Designing a nanobody against an ArsR family regulator

The target is an ArsR family transcriptional regulator from Papillibacter cinnamivorans.

Target sequence: MLEDKHVYEDKAELLKAIGHPVRLCIVQRIMEKGSSNVSGIETCIPSSQSSISQHLTRLKAAGIVRGVRVGNEIHYEICNDEIVPIIKAIFESKGAVFIEGGHDDD

Starting nanobody sequence: QVQLQESGGGLVQAGGSLRLSCAASGNTLYIISEGWYRQAPGKEREFVASINIFGKTNYADSVKGRFTISRDNAKNTVYLQMNSLKPEDTAVYYCAVKMLPVGSGQGLPIYWGQGTQVTVSS

In silico complex, binder last:
């Protein structure tokens, strides 16, 4: 059952990649805009642009987002078919709330 | 493909209320925002209200405080409660959804319903 083990490992890595408050907010902003560069991502939890860049690197490594060159900028978009329904399920569950600003996540 | 079915339009006197419904079916997993637009005769289609999957709502200034958008996730249905209706609210109301076409780079394409007439008599 080696193929079955890889499926669970892949799903677990996907969940780990979004299992962070700032990364959830980044994914939300990219989904809302369709795509965005780093400076256009306004997180609901205050974060530096260097922190946002590090989180984007993590999301990219997990195959959730990809960078697309637009002129002199890199714009990020969702590139994983699975993540959209997963994010919907998370936010459409009981207690779904409008997300605005937040506290620093130090 | 997504299918949108609108209902709840009609004729109402000024000061009255109507509740519009838009039921979505088909390929709904990639809908990220749902909303209402309206078009009066001889005018451009204008935004009325929206709600996204994160619960964020937006309203046109002309309807704030009078209209409320809400969503029943179990029914894949969005509602527009329209109170204190005015003759200037008379229009065809269109349900619209924004979809996220993963991997296409096409931004957020909008898909439209067929529209439902709302007429507010004075």
């Amino acid at each position: 059952m080696l193929e079955d083990k890889h499926v669970y490992e892949d799903k677990a890595e996907l969940l780990k990649a979004i299992g962070h408050p700032v990364r959830l907010c980044i994914v939300q902003r990219i989904m809302e805009k369709g795509s965005s560069n780093v400076s256009g991502i306004e997180t609901c939890i205050p974060s530096s642009q260097s922190s946002i860049s590090q989180h984007l690197t993590r999301l990219k490594a997990a195959g959730i987002v990809r960078g697309v060159r637009v002129g002199n900028e890199i714009h990020y978009e969702i590139c994983n078919d699975e993540i959209v329904p997963i994010i919907k399920a998370i936010f459409e569950s009981k207690g779904a709330v409008f997300i605005e600003g937040g506290h620093d996540d130090d | 493909q997504v299918q949108l079915q609108e209902s709840g339009g009609g004729l109402v006197q000024a000061g009255g209320s109507l509740r519009l419904s838009c039921a979505a079916s088909g390929n709904t997993l990639y809908i990220i925002s749902e909303g209402w637009y309206r078009q009066a005769p001889g005018k451009e289609r204008e935004f009325v209200a929206s709600i996204n999957i994160f619960g964020k709502t937006n309203y046109a200034d002309s309807v704030k405080g009078r209209f409320t958008i809400s969503r029943d996730n179990a029914k894949n249905t969005v509602y527009l409660q329209m109170n204190s209706l005015k003759p200037e609210d008379t229009a065809v109301y269109y349900c619209a959804v924004k979809m996220l076409p993963v991997g296409s780079g096409q931004g957020l394409p909008i898909y439209w319903g067929q529209g439902t007439q709302v007429t507010v008599s004075s």

All structures and binding outcomes described here are computed predictions, not measurements.

1. Leu29Ser/Val102Thr/Leu108Tyr, made in the starting nanobody, is predicted to diminish binding greatly. Originally, Leu29 in CDR1 rests on the target's Pro85, while in CDR3 Val102 lies along target residues Cys79 to Asp81 and Leu108 meets target Lys33 and Gly34. The variant cannot be placed reliably on the target. Making two nonpolar contacts polar may be the cost, but the three mutations cannot be separated. The starting design remains the current lead.

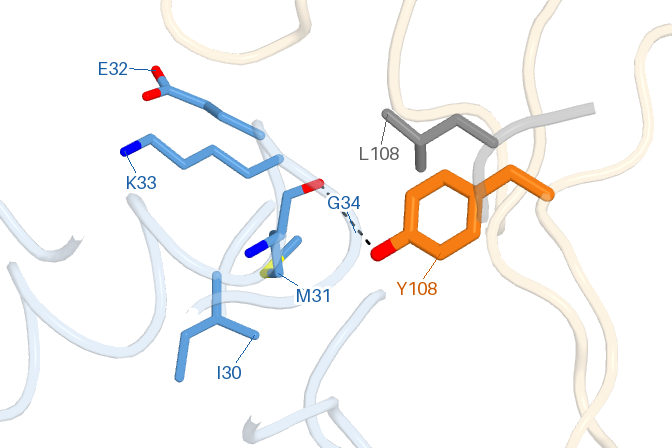
Leu108Tyr is shown with the old side chain in gray, the new one in orange, and target residues Ile30 to Gly34 in blue. The close-ups each come from a single predicted structure, whose polar contacts are dashed; a bond that most other predictions lack is treated as absent in the text.

2. With Asn52Met/Gly103Leu, predicted affinity falls sharply. In the current lead, Asn52 of CDR2 hydrogen-bonds to target Glu32, and the backbone of Gly103 in CDR3 bonds to target Arg66. Methionine cannot replace the amide's hydrogen bond, and leucine allows fewer backbone conformations than glycine. Either could matter, but there is no dependable model of the variant to check.

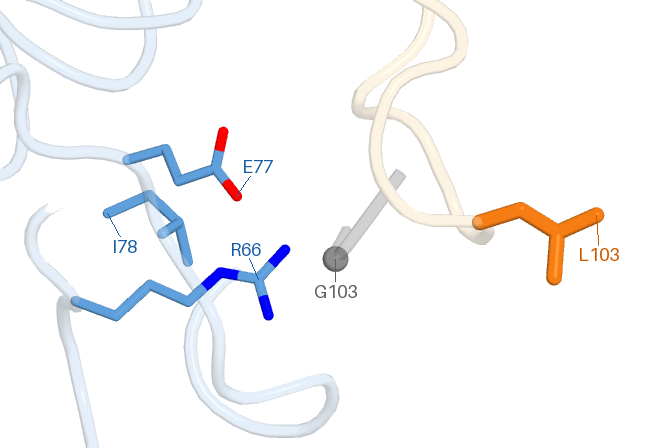
Gly103Leu is laid onto the earlier design's pose, beside target Arg66, Glu77 and Ile78.

3. Ile32Thr/Gly103Leu/Leu108Gln gives a large predicted loss. The binder's Ile32, in CDR1, normally sits against target Met31, and its Leu108 covers the nearby target Lys33 and Gly34. No clear binding mode emerges. Both positions become more polar, which plausibly weakens this packing, although the leucine at 103 could also be responsible.

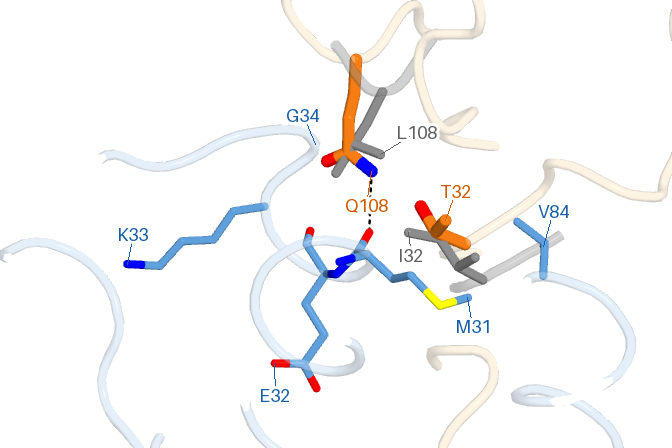
Leu108Gln and Ile32Thr appear with target Met31, Lys33, Gly34 and Val84.

4. The Leu29Phe/Gly55Ser/Lys56Arg variant is predicted to bind more weakly. Phe29 keeps the backbone hydrogen bond to target Lys88 but gives up leucine's contact with Pro85. In CDR2, Ser55 gains a contact with target Phe98, while Arg56 leaves that ring for a salt bridge with target Glu32, close to the like charge of target Arg29. Elsewhere, binder Tyr30 and Val102 lose their hold on target Asp81, and framework Asn73 leaves target Glu92. The new contacts apparently do not repay these losses.

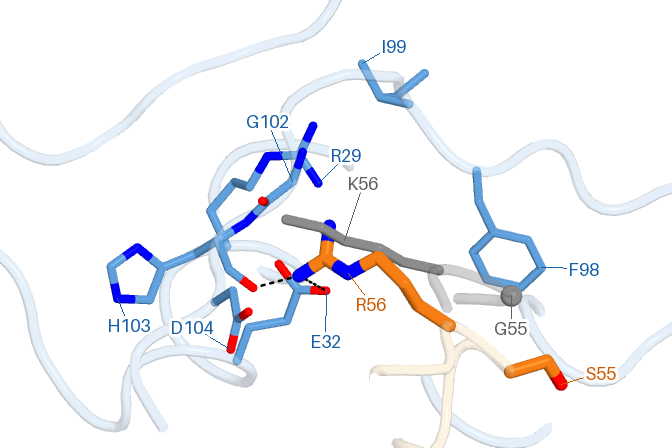
Lys56Arg and Gly55Ser are drawn with target residues including Arg29, Glu32 and Phe98.

5. Predicted affinity is far lower for Thr28Ile/Tyr30Val/Lys56Gly. In the current lead, Thr28 makes a backbone hydrogen bond to target Lys88, Tyr30 lies over target Val84 and Pro85 while bonding to the Asp81 backbone, and Lys56 leans on target Phe98. Shortening the last two side chains probably strips contact from CDR1 and CDR2 at once, though the variant's placement is too uncertain to confirm it.

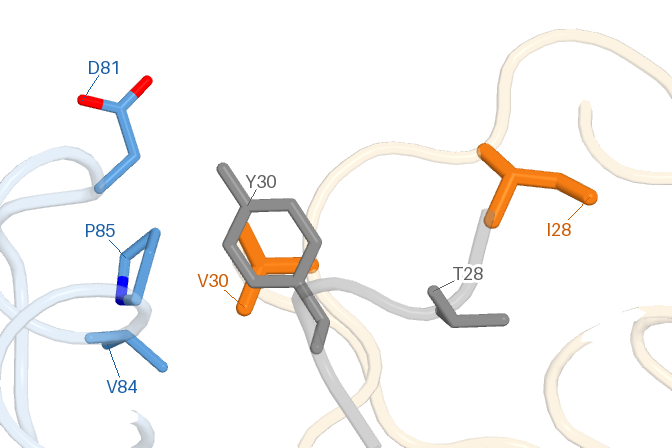
Tyr30Val and Thr28Ile are seen with target Asp81, Val84 and Pro85.

6. Leu29Pro/Gly105Ser brings a steep predicted loss. Binder Gly105 only grazes target Glu77, whereas Leu29 engages target Pro85 through its side chain and Lys88 through its backbone. Proline restricts the backbone and lacks an amide hydrogen, so a distorted CDR1 is a reasonable guess in the absence of a trustworthy complex.

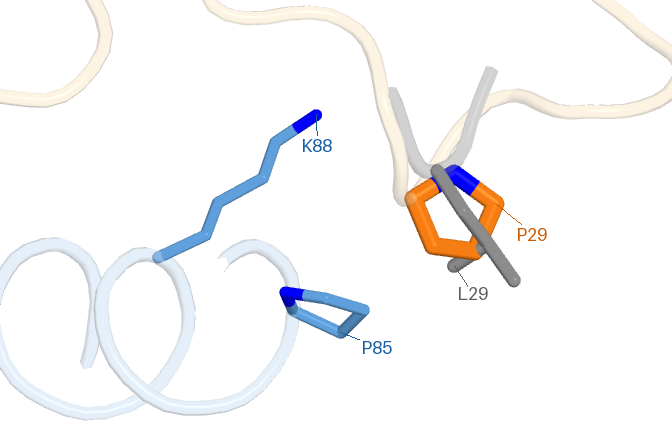
Leu29Pro is shown beside target Pro85 and Lys88.

7. Thr57Ile/Gly103Arg/Leu108Tyr leaves predicted affinity about the same. Tyr108 lies against target Met31 and Gly34 and hydrogen-bonds to the Met31 backbone. Arg103 loses glycine's bond to target Arg66, and binder position 57 makes no lasting contact in either form. The nanobody shifts, bringing its Ile32 and Leu100 onto target Val84, while its Tyr30 loses the bond to target Asp81. Gains and losses may cancel, and the current lead is unchanged. Tyrosine can evidently be accommodated at 108, which points suspicion in step 1 toward the other mutations.

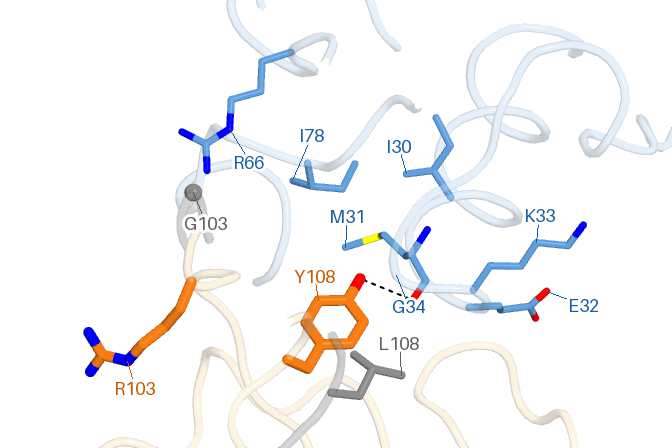
Leu108Tyr and Gly103Arg appear with target Met31, Gly34, Arg66 and Ile78.

8. Leu29Asp/Tyr30Trp/Leu108Ser is predicted to bind much more weakly. It puts a charge where leucine met target Pro85, a bulkier ring where tyrosine met target Val84, and a small polar group where leucine covered target Lys33 and Gly34. Any of these could spoil the fit, and the model settles on no convincing arrangement.

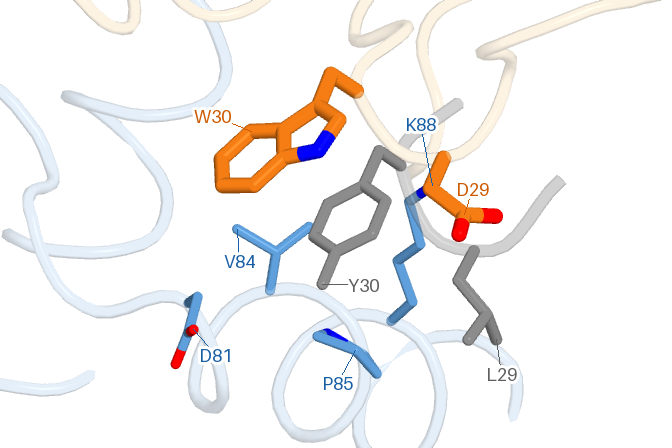
Tyr30Trp and Leu29Asp are drawn with target Asp81, Val84, Pro85 and Lys88.

9. Tyr30Asn/Gly103Asn is predicted to boost binding. Asn30 gives up tyrosine's packing on target Val84 and Pro85 and instead sits against Asp81 and hydrogen-bonds to it, a natural role for an amide. Asn103 only brushes target Arg66. The nanobody shifts so that its Ile32 reaches target Val84 and its Ile53 reaches both Met31 and Val84, at the price of the bonds from binder Thr28 to target Lys88 and binder Asn52 to target Glu32. Removing the large ring may let the isoleucines settle closer, but neither mutation is tested alone. This variant becomes the current lead.

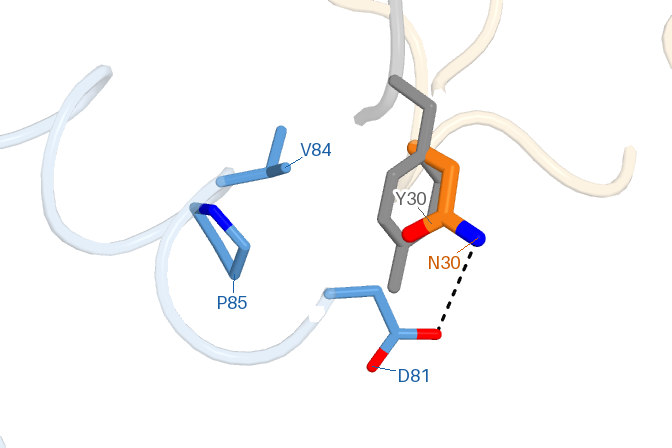
Tyr30Asn is shown with target Asp81, Val84 and Pro85.

10. With Ile53Val/Ser104Thr/Ile110Thr, predicted affinity falls a long way. The current lead's Ile53 nestles among target Met31, Val84, Ile87 and Lys88, its Ser104 hydrogen-bonds to target Glu77, and its Ile110 has no persistent contact. The variant has no reliable pose. Valine may underfill the hydrophobic site, though the CDR3 mutations could also disturb their loop.

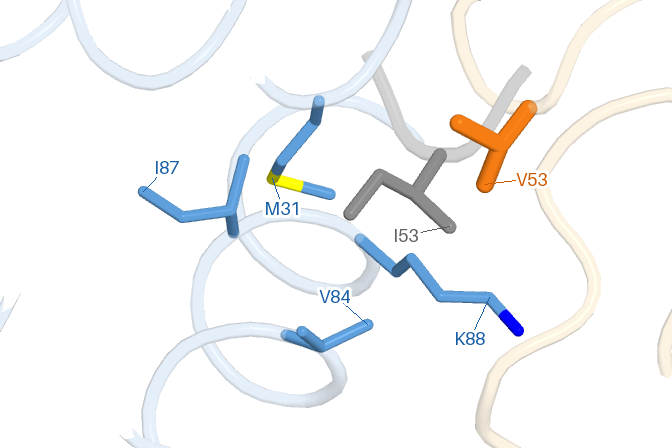
Ile53Val is seen among target Met31, Val84, Ile87 and Lys88.

11. Ile31Val/Lys56Pro/Asn103Leu produces a large predicted loss. Binder Ile31 and Asn103 touch the target only lightly, but Lys56 now forms a salt bridge with target Glu32, near Arg29, and rests on Phe98. Proline removes that charge and may bend the CDR2 backbone, although no credible complex is available to show it. Since the current lead tolerates a positive charge near target Arg29, repulsion alone is a weak explanation for step 4.

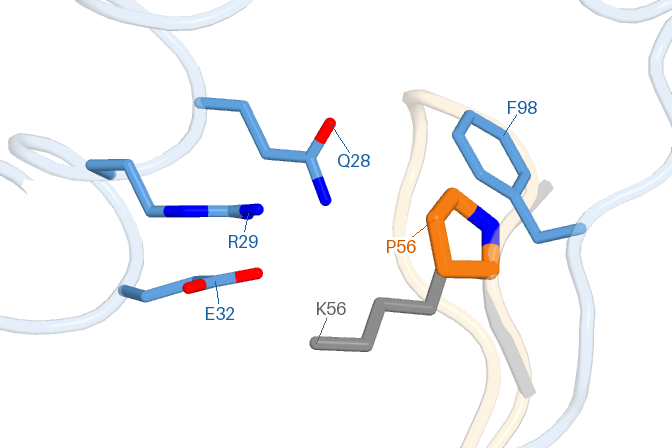
Lys56Pro is laid onto the earlier design's pose, with target Gln28, Arg29, Glu32 and Phe98.

12. For Ile53Met/Ile110Ser, predicted affinity is much lower. The new contacts cannot be read with confidence, but a long, flexible methionine may fit between target Met31, Val84 and Ile87 less well than branched isoleucine. As in step 10, binder Ile110 also turns polar, so a role for it in supporting CDR3 is equally possible.

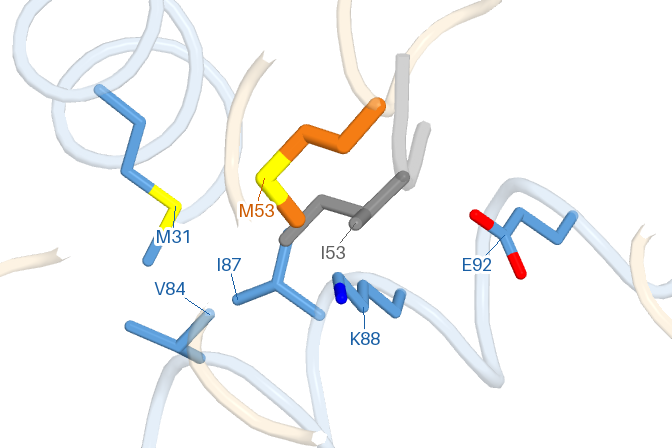
Ile53Met appears with target Met31, Val84, Ile87, Lys88 and Glu92.

13. Val102Leu/Gly107Pro/Leu108Tyr is predicted to bind more tightly. Where Leu108 reached only target Gly34, Tyr108 covers Met31 too, and aromatic rings generally pair well with methionine. Leu102, like the valine before it, just skims target Arg66. Pro107 makes no stable contact but might stiffen the loop. The tyrosine offers the most visible explanation, though steps 1 and 7 show that it does not guarantee a gain. All three mutations join the current lead.

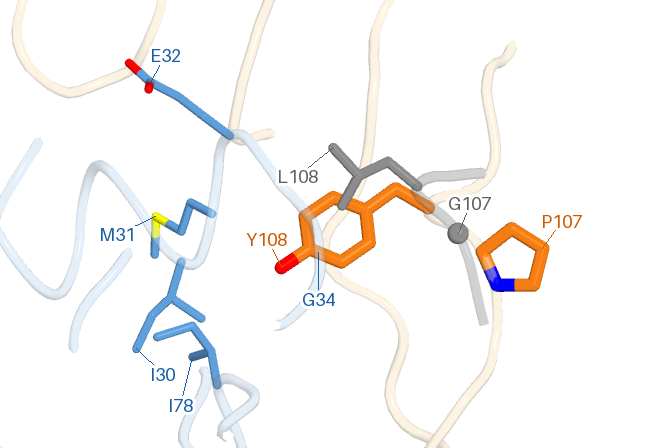
Leu108Tyr and Gly107Pro are drawn with target Ile30, Met31, Glu32, Gly34 and Ile78.

14. Thr28Ala/Ile32Glu/Ile53Tyr is predicted to diminish binding severely. Binder Thr28 is by now marginal, but Ile32 and Ile53 together cover target Met31 and Val84. Glutamate would bury a charge on that nonpolar surface and tyrosine could crowd it, which may be why no well-defined complex is found.

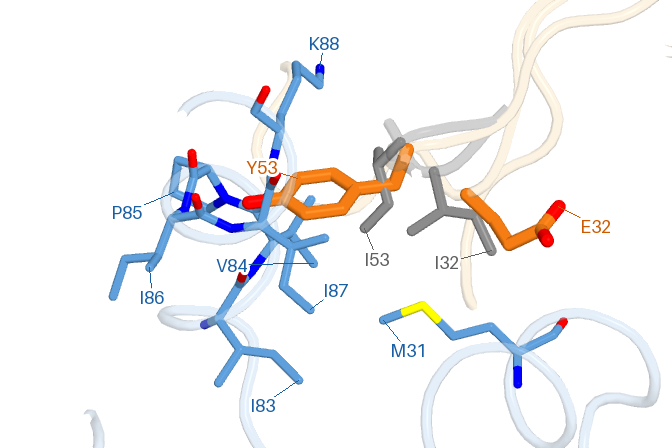
Ile53Tyr and Ile32Glu are laid onto the earlier design's pose, with target Met31 and Ile83 to Lys88.

15. With Met99Lys/Pro101Leu/Gln106Gly, predicted affinity rises. None of these CDR3 positions held the target before, and afterward only Gly106 comes near it, at target Lys33 and Gly34, so their own contacts do not explain the result. The pose shifts, however: binder Asn30 renews its hydrogen bond to target Asp81, binder Asn52 bonds to target Gln28, and binder Leu102 reaches target Cys79, while the bond from binder Ser104 to target Glu77 is lost. Removing a proline and adding a glycine may let the loop seat differently. The variant takes over as the current lead.

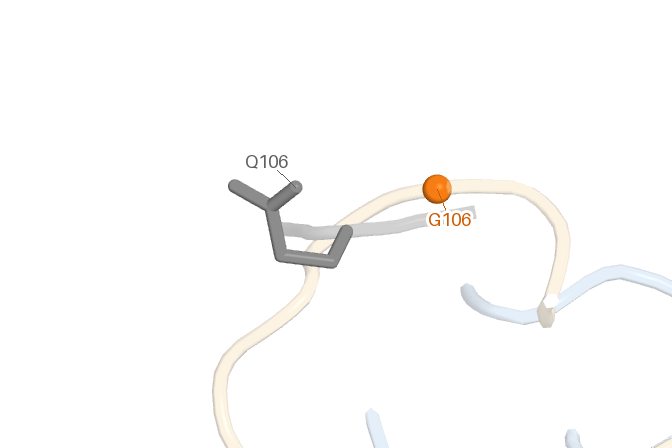
Gln106Gly is shown with the old binder laid onto the new pose and no target residue close enough to draw.

16. Gly55Trp/Leu100Val/Tyr108Gly results in a heavy predicted loss. Trp55 gains a hydrogen bond to the backbone of target Phe91, but Gly108 abandons target Met31 and Gly34, and Val100 touches target Val84 instead of Ile78 and Asp81. As the nanobody moves, its Thr28 and Leu29 gain backbone bonds to target Lys88, while its Asn30 leaves target Asp81 and its Ile32 leaves target Val84. The added hydrogen bonds seem a poor exchange for the lost side-chain contacts.

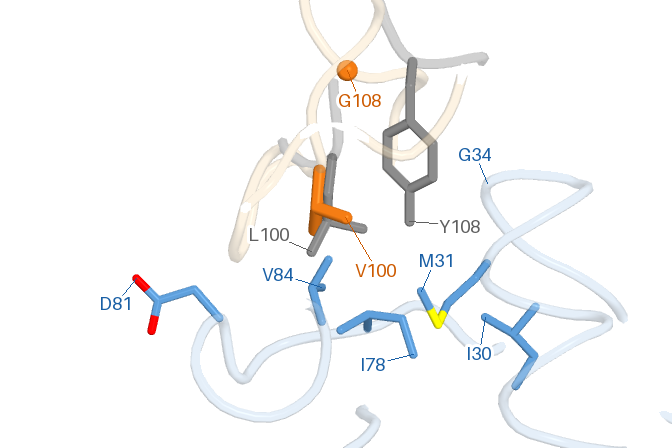
Leu100Val and Tyr108Gly appear with target Met31, Gly34, Ile78, Asp81 and Val84.

17. Ile32Val/Phe54Tyr/Leu102Ile is predicted to bind far more weakly. Binder Phe54 fills a largely hydrophobic site formed by target Leu24, Val27, Gln28, Met31, Ile87 and Phe91. Tyr54 hydrogen-bonds to the backbones of Leu24 and Gln28 there but no longer packs against Leu24, Val27 or Met31. Val32 also loses target Met31, and Ile102 loses target Asn80. The bonds from binder Ile31 to target Lys88 and binder Asn52 to target Gln28 disappear too. Each mutation is conservative, yet together they appear to loosen a close fit.

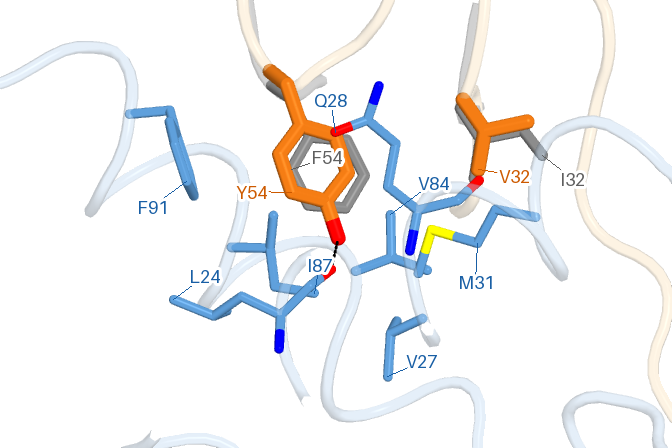
Phe54Tyr and Ile32Val are seen with target Leu24, Val27, Gln28, Met31, Val84, Ile87 and Phe91.

18. Predicted affinity falls steeply with Ile32Lys/Leu102Asn. Lysine brings a charge to where Ile32 meets target Met31 and Val84, and asparagine replaces the leucine lying along target Cys79 to Asp81. Lost hydrophobic packing is the likely cause, although the variant's position on the target is unresolved.

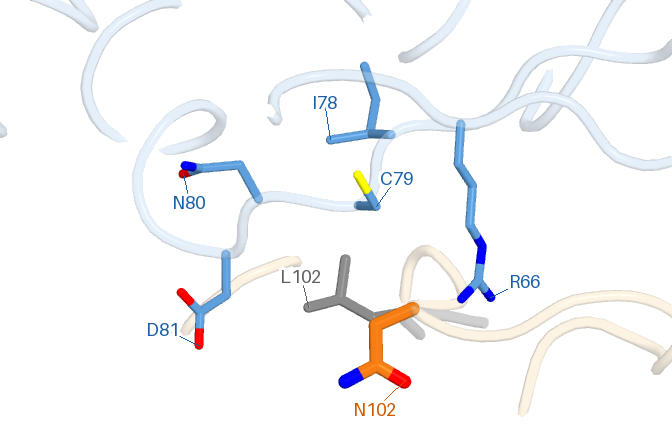
Leu102Asn is drawn with target Arg66 and Ile78 to Asp81.

The best design overall comes from step 15 and carries Tyr30Asn/Met99Lys/Pro101Leu/Val102Leu/Gly103Asn/Gln106Gly/Gly107Pro/Leu108Tyr. Its predicted affinity is far higher than that of the starting nanobody, and its interface is modelled with confidence.

Final sequence: QVQLQESGGGLVQAGGSLRLSCAASGNTLNIISEGWYRQAPGKEREFVASINIFGKTNYADSVKGRFTISRDNAKNTVYLQMNSLKPEDTAVYYCAVKKLLLNSGGPYPIYWGQGTQVTVSS

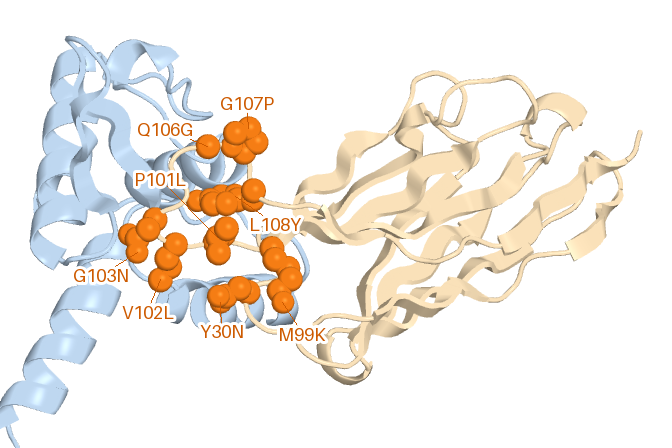
The whole final complex is shown with the target in pale blue, the binder in pale orange, and side chains that differ from the start as orange spheres.

The predictions favor a binder that closely covers the target's nonpolar helical surface around Met31, Val84, Ile87 and Phe91. On the nanobody, that means branched hydrophobic side chains at Ile32 and Ile53 and a plain aromatic ring at Phe54. CDR3 extends the cover, with the ring of Tyr108 over target Met31 and Gly34, and Leu100 and Leu102 along target Ile78 to Asp81.

Around this core, the models favor small polar partners. The binder's Asn30, Asn52 and Asn103 hydrogen-bond to target Asp81, Gln28 and Arg66 respectively, and its Lys56 pairs with target Glu32. Backbone bonds link binder Ile31 to target Lys88 and binder Gly105 to target Ser35 and Glu77. CDR3 positions with little or no contact are also worth varying, since they seem to affect how the rest is seated.

Every step combines mutations, so the warnings about single positions are inferences. The predictions disfavor charged, polar or resized side chains at binder positions 32 and 53, a hydroxyl at 54, a shorter residue at 100, polar residues at 102, and glycine, serine or glutamine at 108. Replacing Leu29, putting glycine or proline at 56, or putting leucine at 103 also accompanies a predicted loss each time. Above all, the predictions favor keeping the packing around target Met31 and Val84 over trading it for extra hydrogen bonds.